Tuning a nanobody against a DUF424 protein

The target was a DUF424 domain-containing protein from Candidatus Woesearchaeota, and the sequence used may be just one domain of it.

Target sequence: MKMIVKTHKTHDGRRVIAVCDSEILGKKFEDKGMQLDLSCSFYKGDEKTDEELLEELKRPGSVNIVGEKSIKFFVERGLIDKNSVIRIKNVPHAQCVLMG

The binder was a nanobody of 125 residues, numbered here sequentially rather than by an antibody scheme.

Starting nanobody: EVQLVESGGGLVEAGGSLRLSCVASGLTISDYIMAWFRQVPGQEREFVSHINFGGGLIYYADSVKGRFTISRDNAKNAMYLQMNELKPDDTAVYYCAAVRSIRPLVIRSSEYDFWGQGTQVTVSS

Modelled complex:
Amino acid sequence: MKMIVKTHKTHDGRRVIAVCDSEILGKKFEDKGMQLDLSCSFYKGDEKTDEELLEELKRPGSVNIVGEKSIKFFVERGLIDKNSVIRIKNVPHAQCVLMG
Amino acid sequence: EVQLVESGGGLVEAGGSLRLSCVASGLTISDYIMAWFRQVPGQEREFVSHINFGGGLIYYADSVKGRFTISRDNAKNAMYLQMNELKPDDTAVYYCAAVRSIRPLVIRSSEYDFWGQGTQVTVSS
Repeated sequence: MKMIVKTHKTHDGRRVIAVCDSEILGKKFEDKGMQLDLSCSFYKGDEKTDEELLEELKRPGSVNIVGEKSIKFFVERGLIDKNSVIRIKNVPHAQCVLMG
Repeated sequence: EVQLVESGGGLVEAGGSLRLSCVASGLTISDYIMAWFRQVPGQEREFVSHINFGGGLIYYADSVKGRFTISRDNAKNAMYLQMNELKPDDTAVYYCAAVRSIRPLVIRSSEYDFWGQGTQVTVSS
């Protein structure tokens, strides 16, 4: 299982990084008024190694994270609080801020 | 110079459908949480639905889930609300709103920075 990473820029120049497990890319999950749609272009990025992703994370911005492996990567490194993770059809999603 | 412009409202019979559009200028919708609120005269604005800046996380108020579908088209810088199985209780002015936030859920109207002028939806019984 691999992580797919896409770096976006907002119109004010901030970085937003999408991180998604490769095996769920392109899927939709719905539960109790929530929908998680991974078929949109926001998540369509490139496979990155752990080291390549860590390099992307050195600069300020925010991260949108979906999937068990991707969430585990961020929780283990203290980048997100496990209590901020939400689950839709048991697929975990979280966001965090990178201070740089 | 930020403008959010709603359209697509109108009069429809109960059980019918409408599709609302919100076209943005002065901001790029993919950088924002985009939301629909609605308001009946004399009441506070009620949350309807939002789509986060990535487009992958969507939330619907209980009163509309299963009937309404939010979507967006980043190329057109537009957000949509497909409203099916409309009920008289859905009668309201519908507003498009935007806020730049990394929180996954933002449902209070006071937290939104930009607002459209609204489009009237009237559902007859």

The site on the target was made mostly of strands, including the stretches Met34 to Asp37, Gly61 to Asn64 and His93 to Leu98, with helical Phe42 and Tyr43 also contributing. Every structure and outcome below was computed, not measured. Each round mutated the current lead, initially the starting nanobody, and was judged against it.

Round one examined L57I/R103T. Leu57 in CDR2 rested on the target's Ile86, while Arg103 in CDR3 grazed its Gln95. Predicted binding was diminished. The model could not place the variant reliably, so there were no contacts to explain the loss.

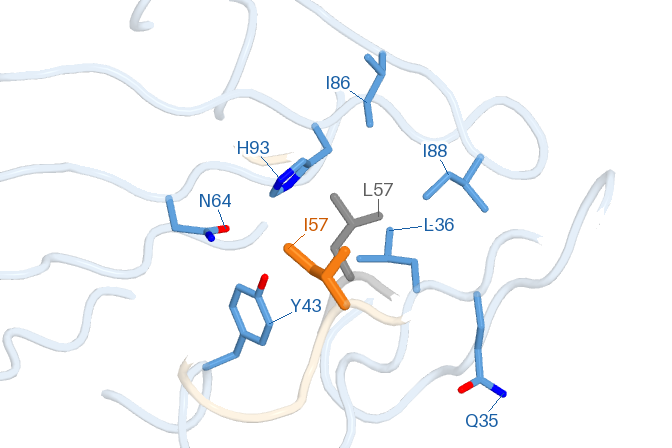
L57I near target Leu36, Ile86, Ile88 and His93, with the old side chain gray, the new one orange and target residues blue. Each close-up shows one of several predicted models, with close polar atoms joined by dashes; the description keeps to bonds found in a majority of the models.

Round two tried G54Q/G56P in CDR2. Gly54 brushed target Cys40 and Phe42, and Gly56 made a backbone hydrogen bond with target Asp37. The pair left the modelled hold on the target looser, with no dependable pose. Proline lacks an amide hydrogen and restricts the backbone, which may have disturbed the pairing with Asp37.

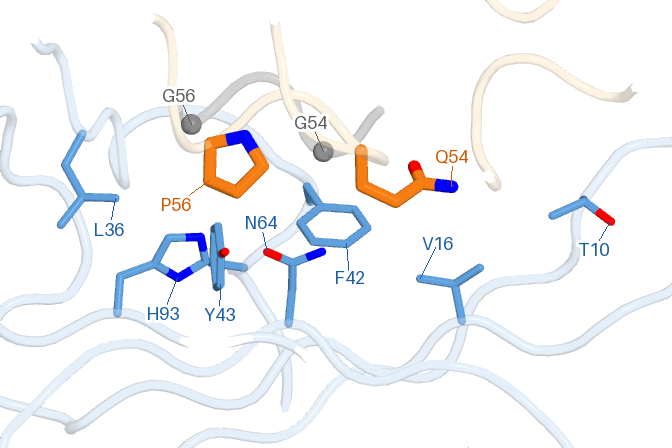
G56P and G54Q near target Val16, Leu36, Phe42 and Tyr43.

Round three brought I58R/I102F. Ile58 in CDR2 paired its backbone with target Gln35, and Ile102 in CDR3 lay against target Val97. With these in place, the target was predicted to be engaged far better, and the variant became the current lead.

Arg58 kept the backbone bond, while Phe102 only skimmed target Gln95 and Val97. Elsewhere, binder Thr28 reached target Thr10, binder Asn52 hydrogen-bonded to target His93, and binder Phe53 met target Val63. The gain may have reflected a better seating overall, and neither mutation could be credited alone.

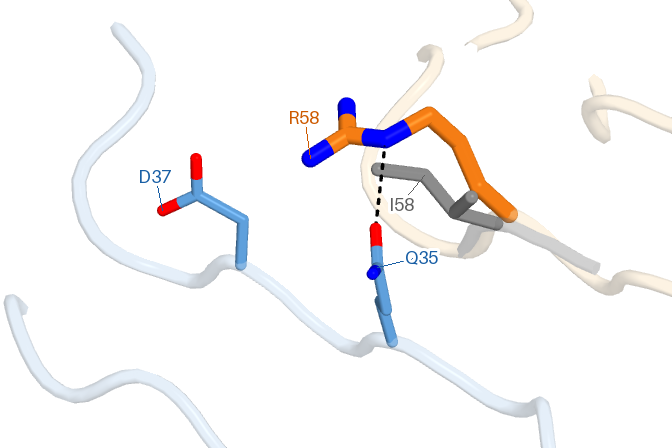
I58R beside target Gln35 and Asp37.

Round four combined D31Q/F53I/I107T. Asp31 in CDR1 formed a salt bridge with target Arg14 but also sat near the like-charged Asp12. Phe53 in CDR2 covered target Val16, Ser62, Val63, Asn64 and Gln95, with a backbone hydrogen bond to Asn64. Ile107 in CDR3 had no lasting contact. Under these mutations, computed binding was better, and all three were carried forward.

Gln31 lay against Arg14, Ile53 kept everything except the Val16 contact, and Thr107 stayed clear of the target. A neutral residue may have suited this patch of mixed charge, though its share of the gain was not isolated.

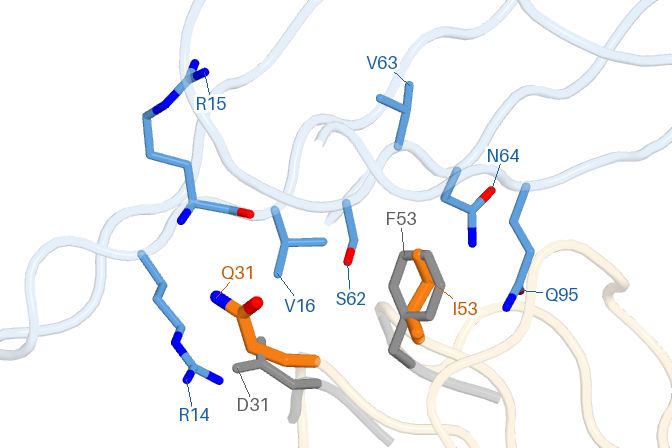
F53I and D31Q with target Arg14, Val16, Ser62, Asn64 and Gln95.

Round five tested R58T/P104H. Arg58 held target Gln35 through the backbone and a further hydrogen bond, and Pro104 in CDR3 nestled against target Ile86, His93, Ala94 and Gln95. The modelled binder appeared to fall far short of the current lead.

Thr58 kept only the backbone bond. His104 bonded to the backbone of target Ser84 but left Gln95. Despite new contacts elsewhere, binder Asn52 lost target His93 and binder Ile53 lost packing on target Asn64 and Gln95, suggesting that the loops had shifted.

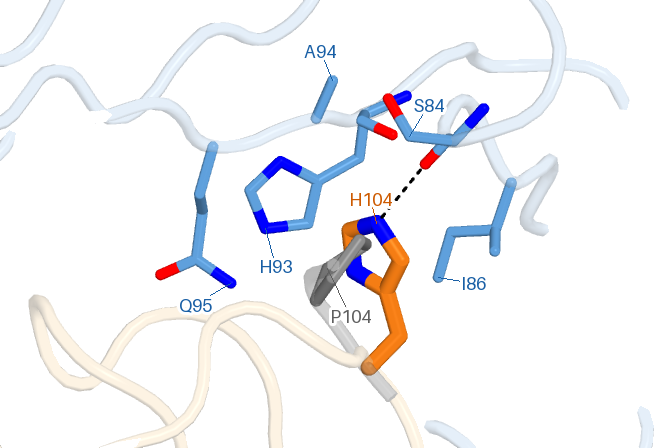
P104H with target Ser84, Ile86, His93, Ala94 and Gln95.

Round six examined G54F/R58I/F102L. Gly54 lightly touched target Val16 and Phe42, Arg58 bonded to target Gln35, and Phe102 now lay on target Cys96 and Val97. Predicted binding was greatly diminished. No trustworthy pose emerged, and the blame could not be divided among the mutations.

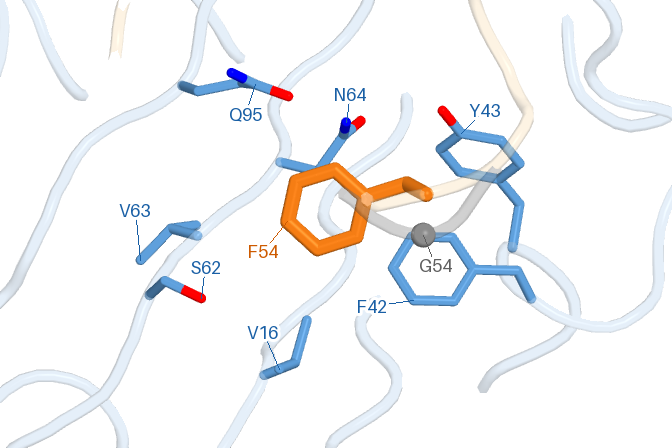
G54F near target Val16, Phe42, Tyr43 and Asn64.

Round seven introduced I53P/Y59H/P104T. Ile53 sat on target Ser62 to Asn64 and Gln95, Tyr59 in CDR2 on target Gly33 and Met34, and Pro104 on target Ile86 and His93 to Gln95. The set left the computed hold much looser.

His59 and Thr104 kept their predecessors' partners, but Pro53 merely grazed Gln95 and lost the backbone bond to Asn64. Binder Ser101 also lost its backbone bond to Gln95. That made the proline the likeliest cause, although it was not tested alone.

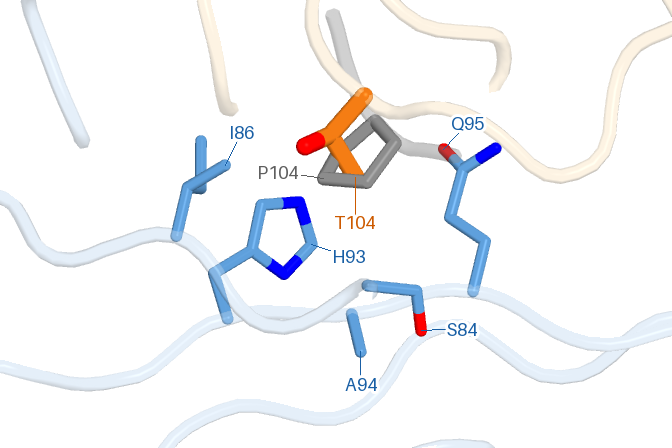
P104T with target Ile86, His93, Ala94 and Gln95.

Round eight tried Y32I/N52D. Tyr32 in CDR1 just reached target Arg14, and Asn52 in CDR2 hydrogen-bonded to target His93. With these mutations, the target was expected to be engaged far worse than by the current lead.

Ile32 made no steady contact, while Asp52 bonded to both His93 and target Asn64. However, the backbone bonds from binder Ile53 to Asn64 and binder Ser101 to target Gln95 vanished, as did binder Leu105's contact with target Ile86. The added bond may have come at the expense of more useful ones.

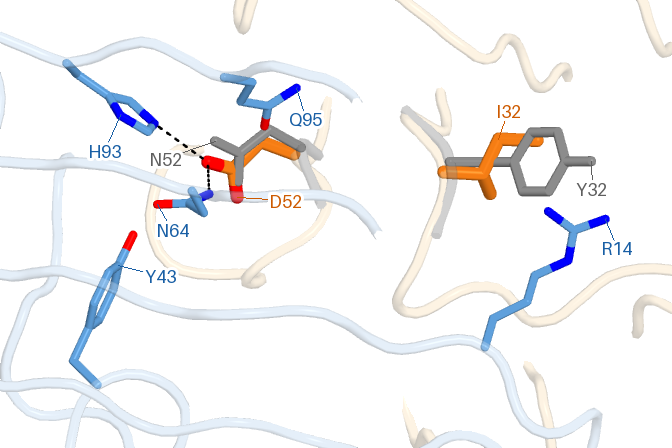
N52D and Y32I with target Arg14, Asn64, His93 and Gln95.

Round nine paired G54L/F102K. Gly54 had only faint contact with target Val16 and Phe42, and Phe102 rested on target Cys96 and Val97. Under this pair, predicted binding was worse.

Leu54 spread over target His8, Val16, Ala18, Phe42 and Asn64, while Lys102 hardly touched target Gln95 and Val97. The extra packing may have been outweighed by the loss of glycine's flexibility, or by a charge near nonpolar Val97.

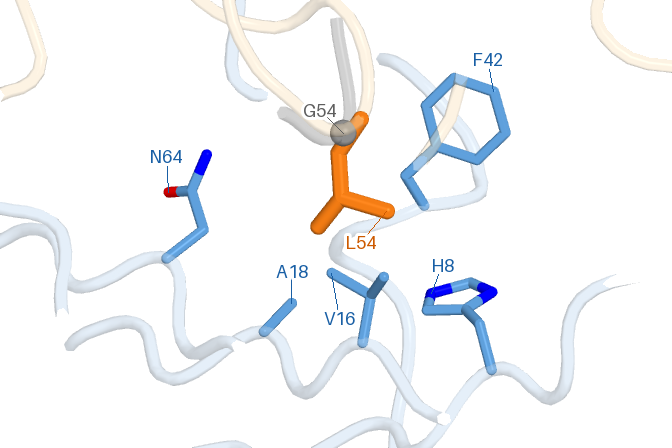
G54L among target His8, Val16, Ala18, Phe42 and Asn64.

Round ten tested G54Y/G56T, replacing the glycine near target Val16 and Phe42 and the one paired with target Asp37. In the model, the binder appeared to underperform the current lead by a wide margin.

Tyr54 leaned on Val16, Phe42 and target Asn64, and Thr56 kept the Asp37 bond while meeting target Phe42 and Tyr43. Binder Phe102 gained contacts too, but binder Thr28 left target Thr10, and the bonds from binder Asn52 to target His93 and binder Ile53 to Asn64 broke. The added bulk probably displaced CDR2.

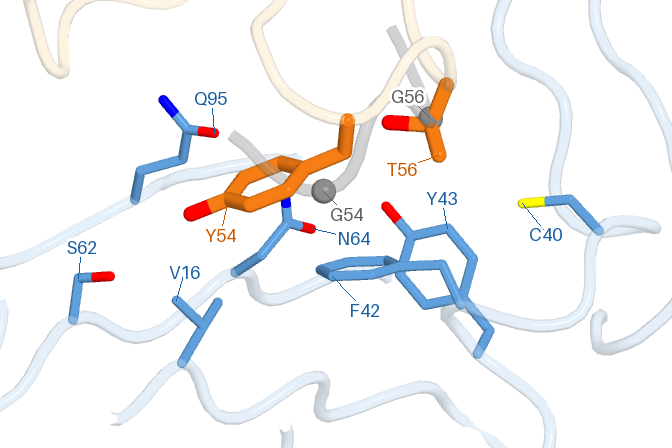
G56T and G54Y with target Val16, Phe42, Tyr43 and Asn64.

Round eleven examined I33V/S101T. Ile33 in CDR1 skimmed target Gln95, and Ser101 in CDR3 bonded to that residue through its backbone. Computed binding was diminished. Both interactions survived and binder Leu105 even picked up target Met34, so the contacts did not account for the result.

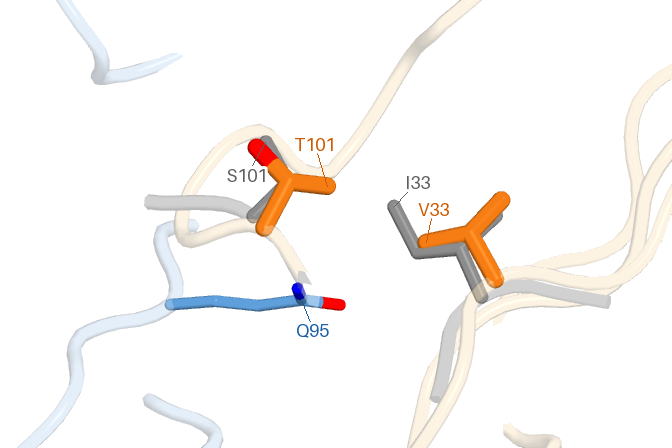
S101T and I33V beside target Gln95.

Round twelve combined Y32Q/I53Y/F102W. Tyr32 brushed target Arg14, Ile53 lay on target Ser62 to Asn64 and Gln95, and Phe102 on target Cys96 and Val97. The mutations left the predicted hold far looser, without a reliable pose. Crowding by the larger rings was possible, but phenylalanine had been accommodated at both positions.

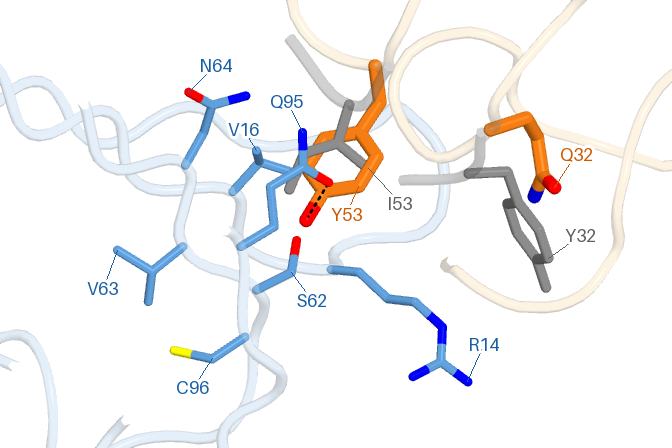
I53Y and Y32Q near target Arg14, Val16, Ser62, Asn64 and Gln95.

Round thirteen brought L57A/R58D/L105I. Leu57 sat against target Leu36, Ile88 and His93, Arg58 bonded to target Gln35, and Leu105 in CDR3 touched target Ile86. With these in place, modelled engagement was far worse, and the variant could not be positioned with confidence. Alanine may have left a largely hydrophobic patch uncovered, and Asp58 may have been repelled by target Asp37.

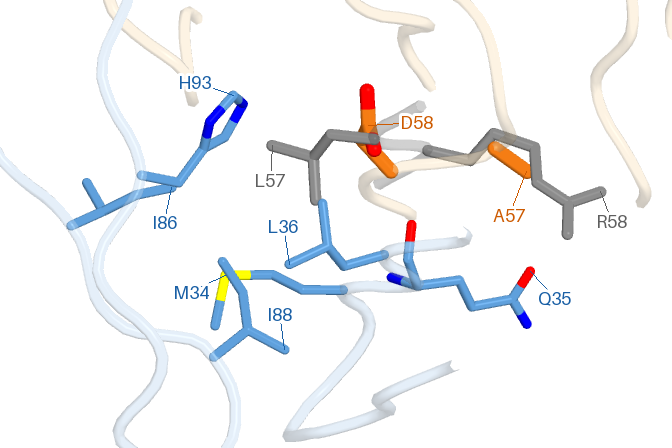
L57A and R58D, laid onto the earlier design's pose, near target Gln35, Leu36, Ile88 and His93.

Round fourteen tried I29S/F102S. Ile29 in CDR1 had no steady partner on the target, while Phe102 rested on target Cys96 and Val97. Under this pair, predicted binding was better, and the variant became the current lead.

Ser29 also stayed clear of the target, but Ser102 hydrogen-bonded to the backbone of Val97. A small hydroxyl plausibly suited that strand's exposed backbone better than a ring did, although an indirect effect of Ser29 could not be excluded.

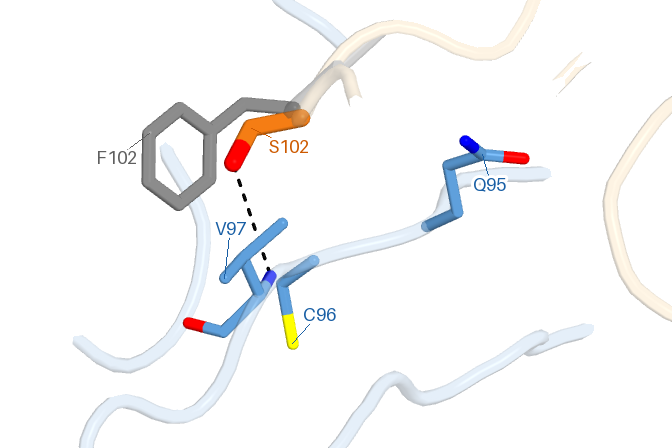
F102S beside target Gln95, Cys96 and Val97.

Round fifteen tested G56S/R103H. Gly56 paired with the backbone of target Asp37, and Arg103 grazed target Gln95. The modelled binder appeared to underperform the current lead.

Ser56 kept the pairing and added a hydrogen bond and packing with target Tyr43, while His103 met target Ser84. Binder Arg100, however, lost its hydrogen bond to target Ser62. That loss, or the cost of replacing a flexible glycine, may have outweighed the additions.

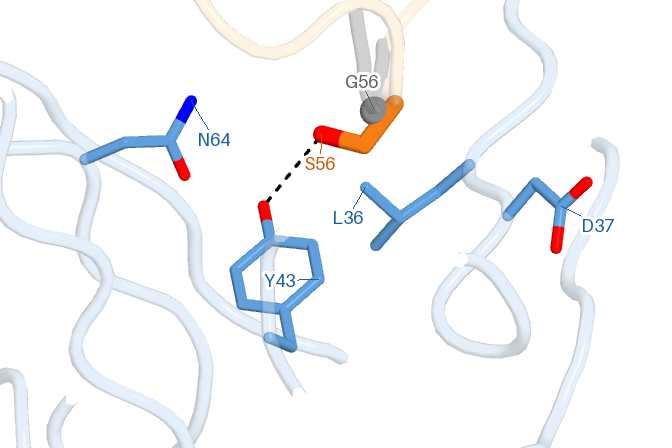
G56S with target Leu36, Asp37, Tyr43 and Asn64.

Round sixteen examined I53P/S101G. Ile53 lay on target Ser62 to Asn64 and Gln95, and the backbones of Ile53 and Ser101 bonded to Asn64 and Gln95, respectively. Predicted binding was sharply diminished.

Both bonds disappeared. Pro53 only brushed target Phe42, and Gly101 made glancing contact with target Ser62, Gln95 and Val97. Binder Thr28 and Gln31 lost hydrogen bonds as well. As in round seven, proline seemed unable to hold this central position.

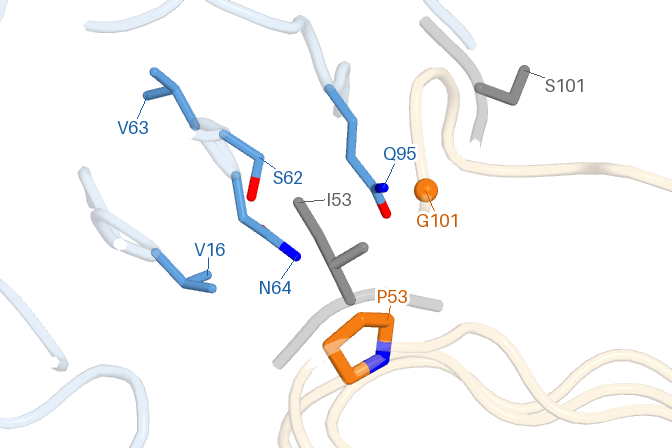
I53P and S101G with target Val16, Ser62, Asn64 and Gln95.

The best design overall came from round fourteen and carried I29S/D31Q/F53I/I58R/F102S/I107T. It had a confidently modelled interface and was predicted to bind far better than the starting nanobody.

Final nanobody: EVQLVESGGGLVEAGGSLRLSCVASGLTSSQYIMAWFRQVPGQEREFVSHINIGGGLRYYADSVKGRFTISRDNAKNAMYLQMNELKPDDTAVYYCAAVRSSRPLVTRSSEYDFWGQGTQVTVSS

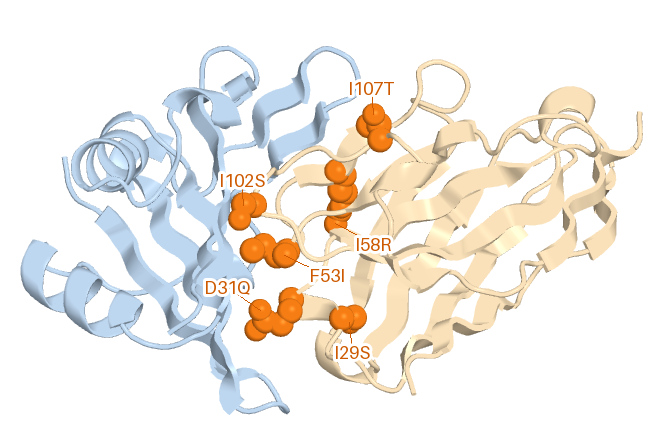
The whole final complex, with the target pale blue, the binder pale orange and side chains that differ from the start as orange spheres.

For this target, the predictions favored a binder that paired backbones with the target's Gly33, Gln35 and Asp37, through framework Tyr60 and CDR2 residues Arg58 and Gly56. They also favored keeping the backbone bonds from binder Ile53 to target Asn64 and binder Ser101 to target Gln95, along with neutral Asn52 against target His93.

The preferred nonpolar side chains were modest in size: binder Ile53 over target Ser62 to Asn64, binder Leu57 against target Leu36 and Ile88, and binder Pro104 and Leu105 on target Ile86. Neutral polar residues suited other spots, with binder Thr28 and Gln31 by the target's Thr10, Asp12 and Arg14, and binder Ser102 at the backbone of target Val97.

The predictions argued against proline at binder position 53, against replacing Gly54 or Gly56, and against giving up Arg58. Since mutations always came in groups, these were patterns rather than isolated effects. Extra contacts alone were a poor guide, as variants that gained them while losing the central hydrogen bonds were predicted to bind worse.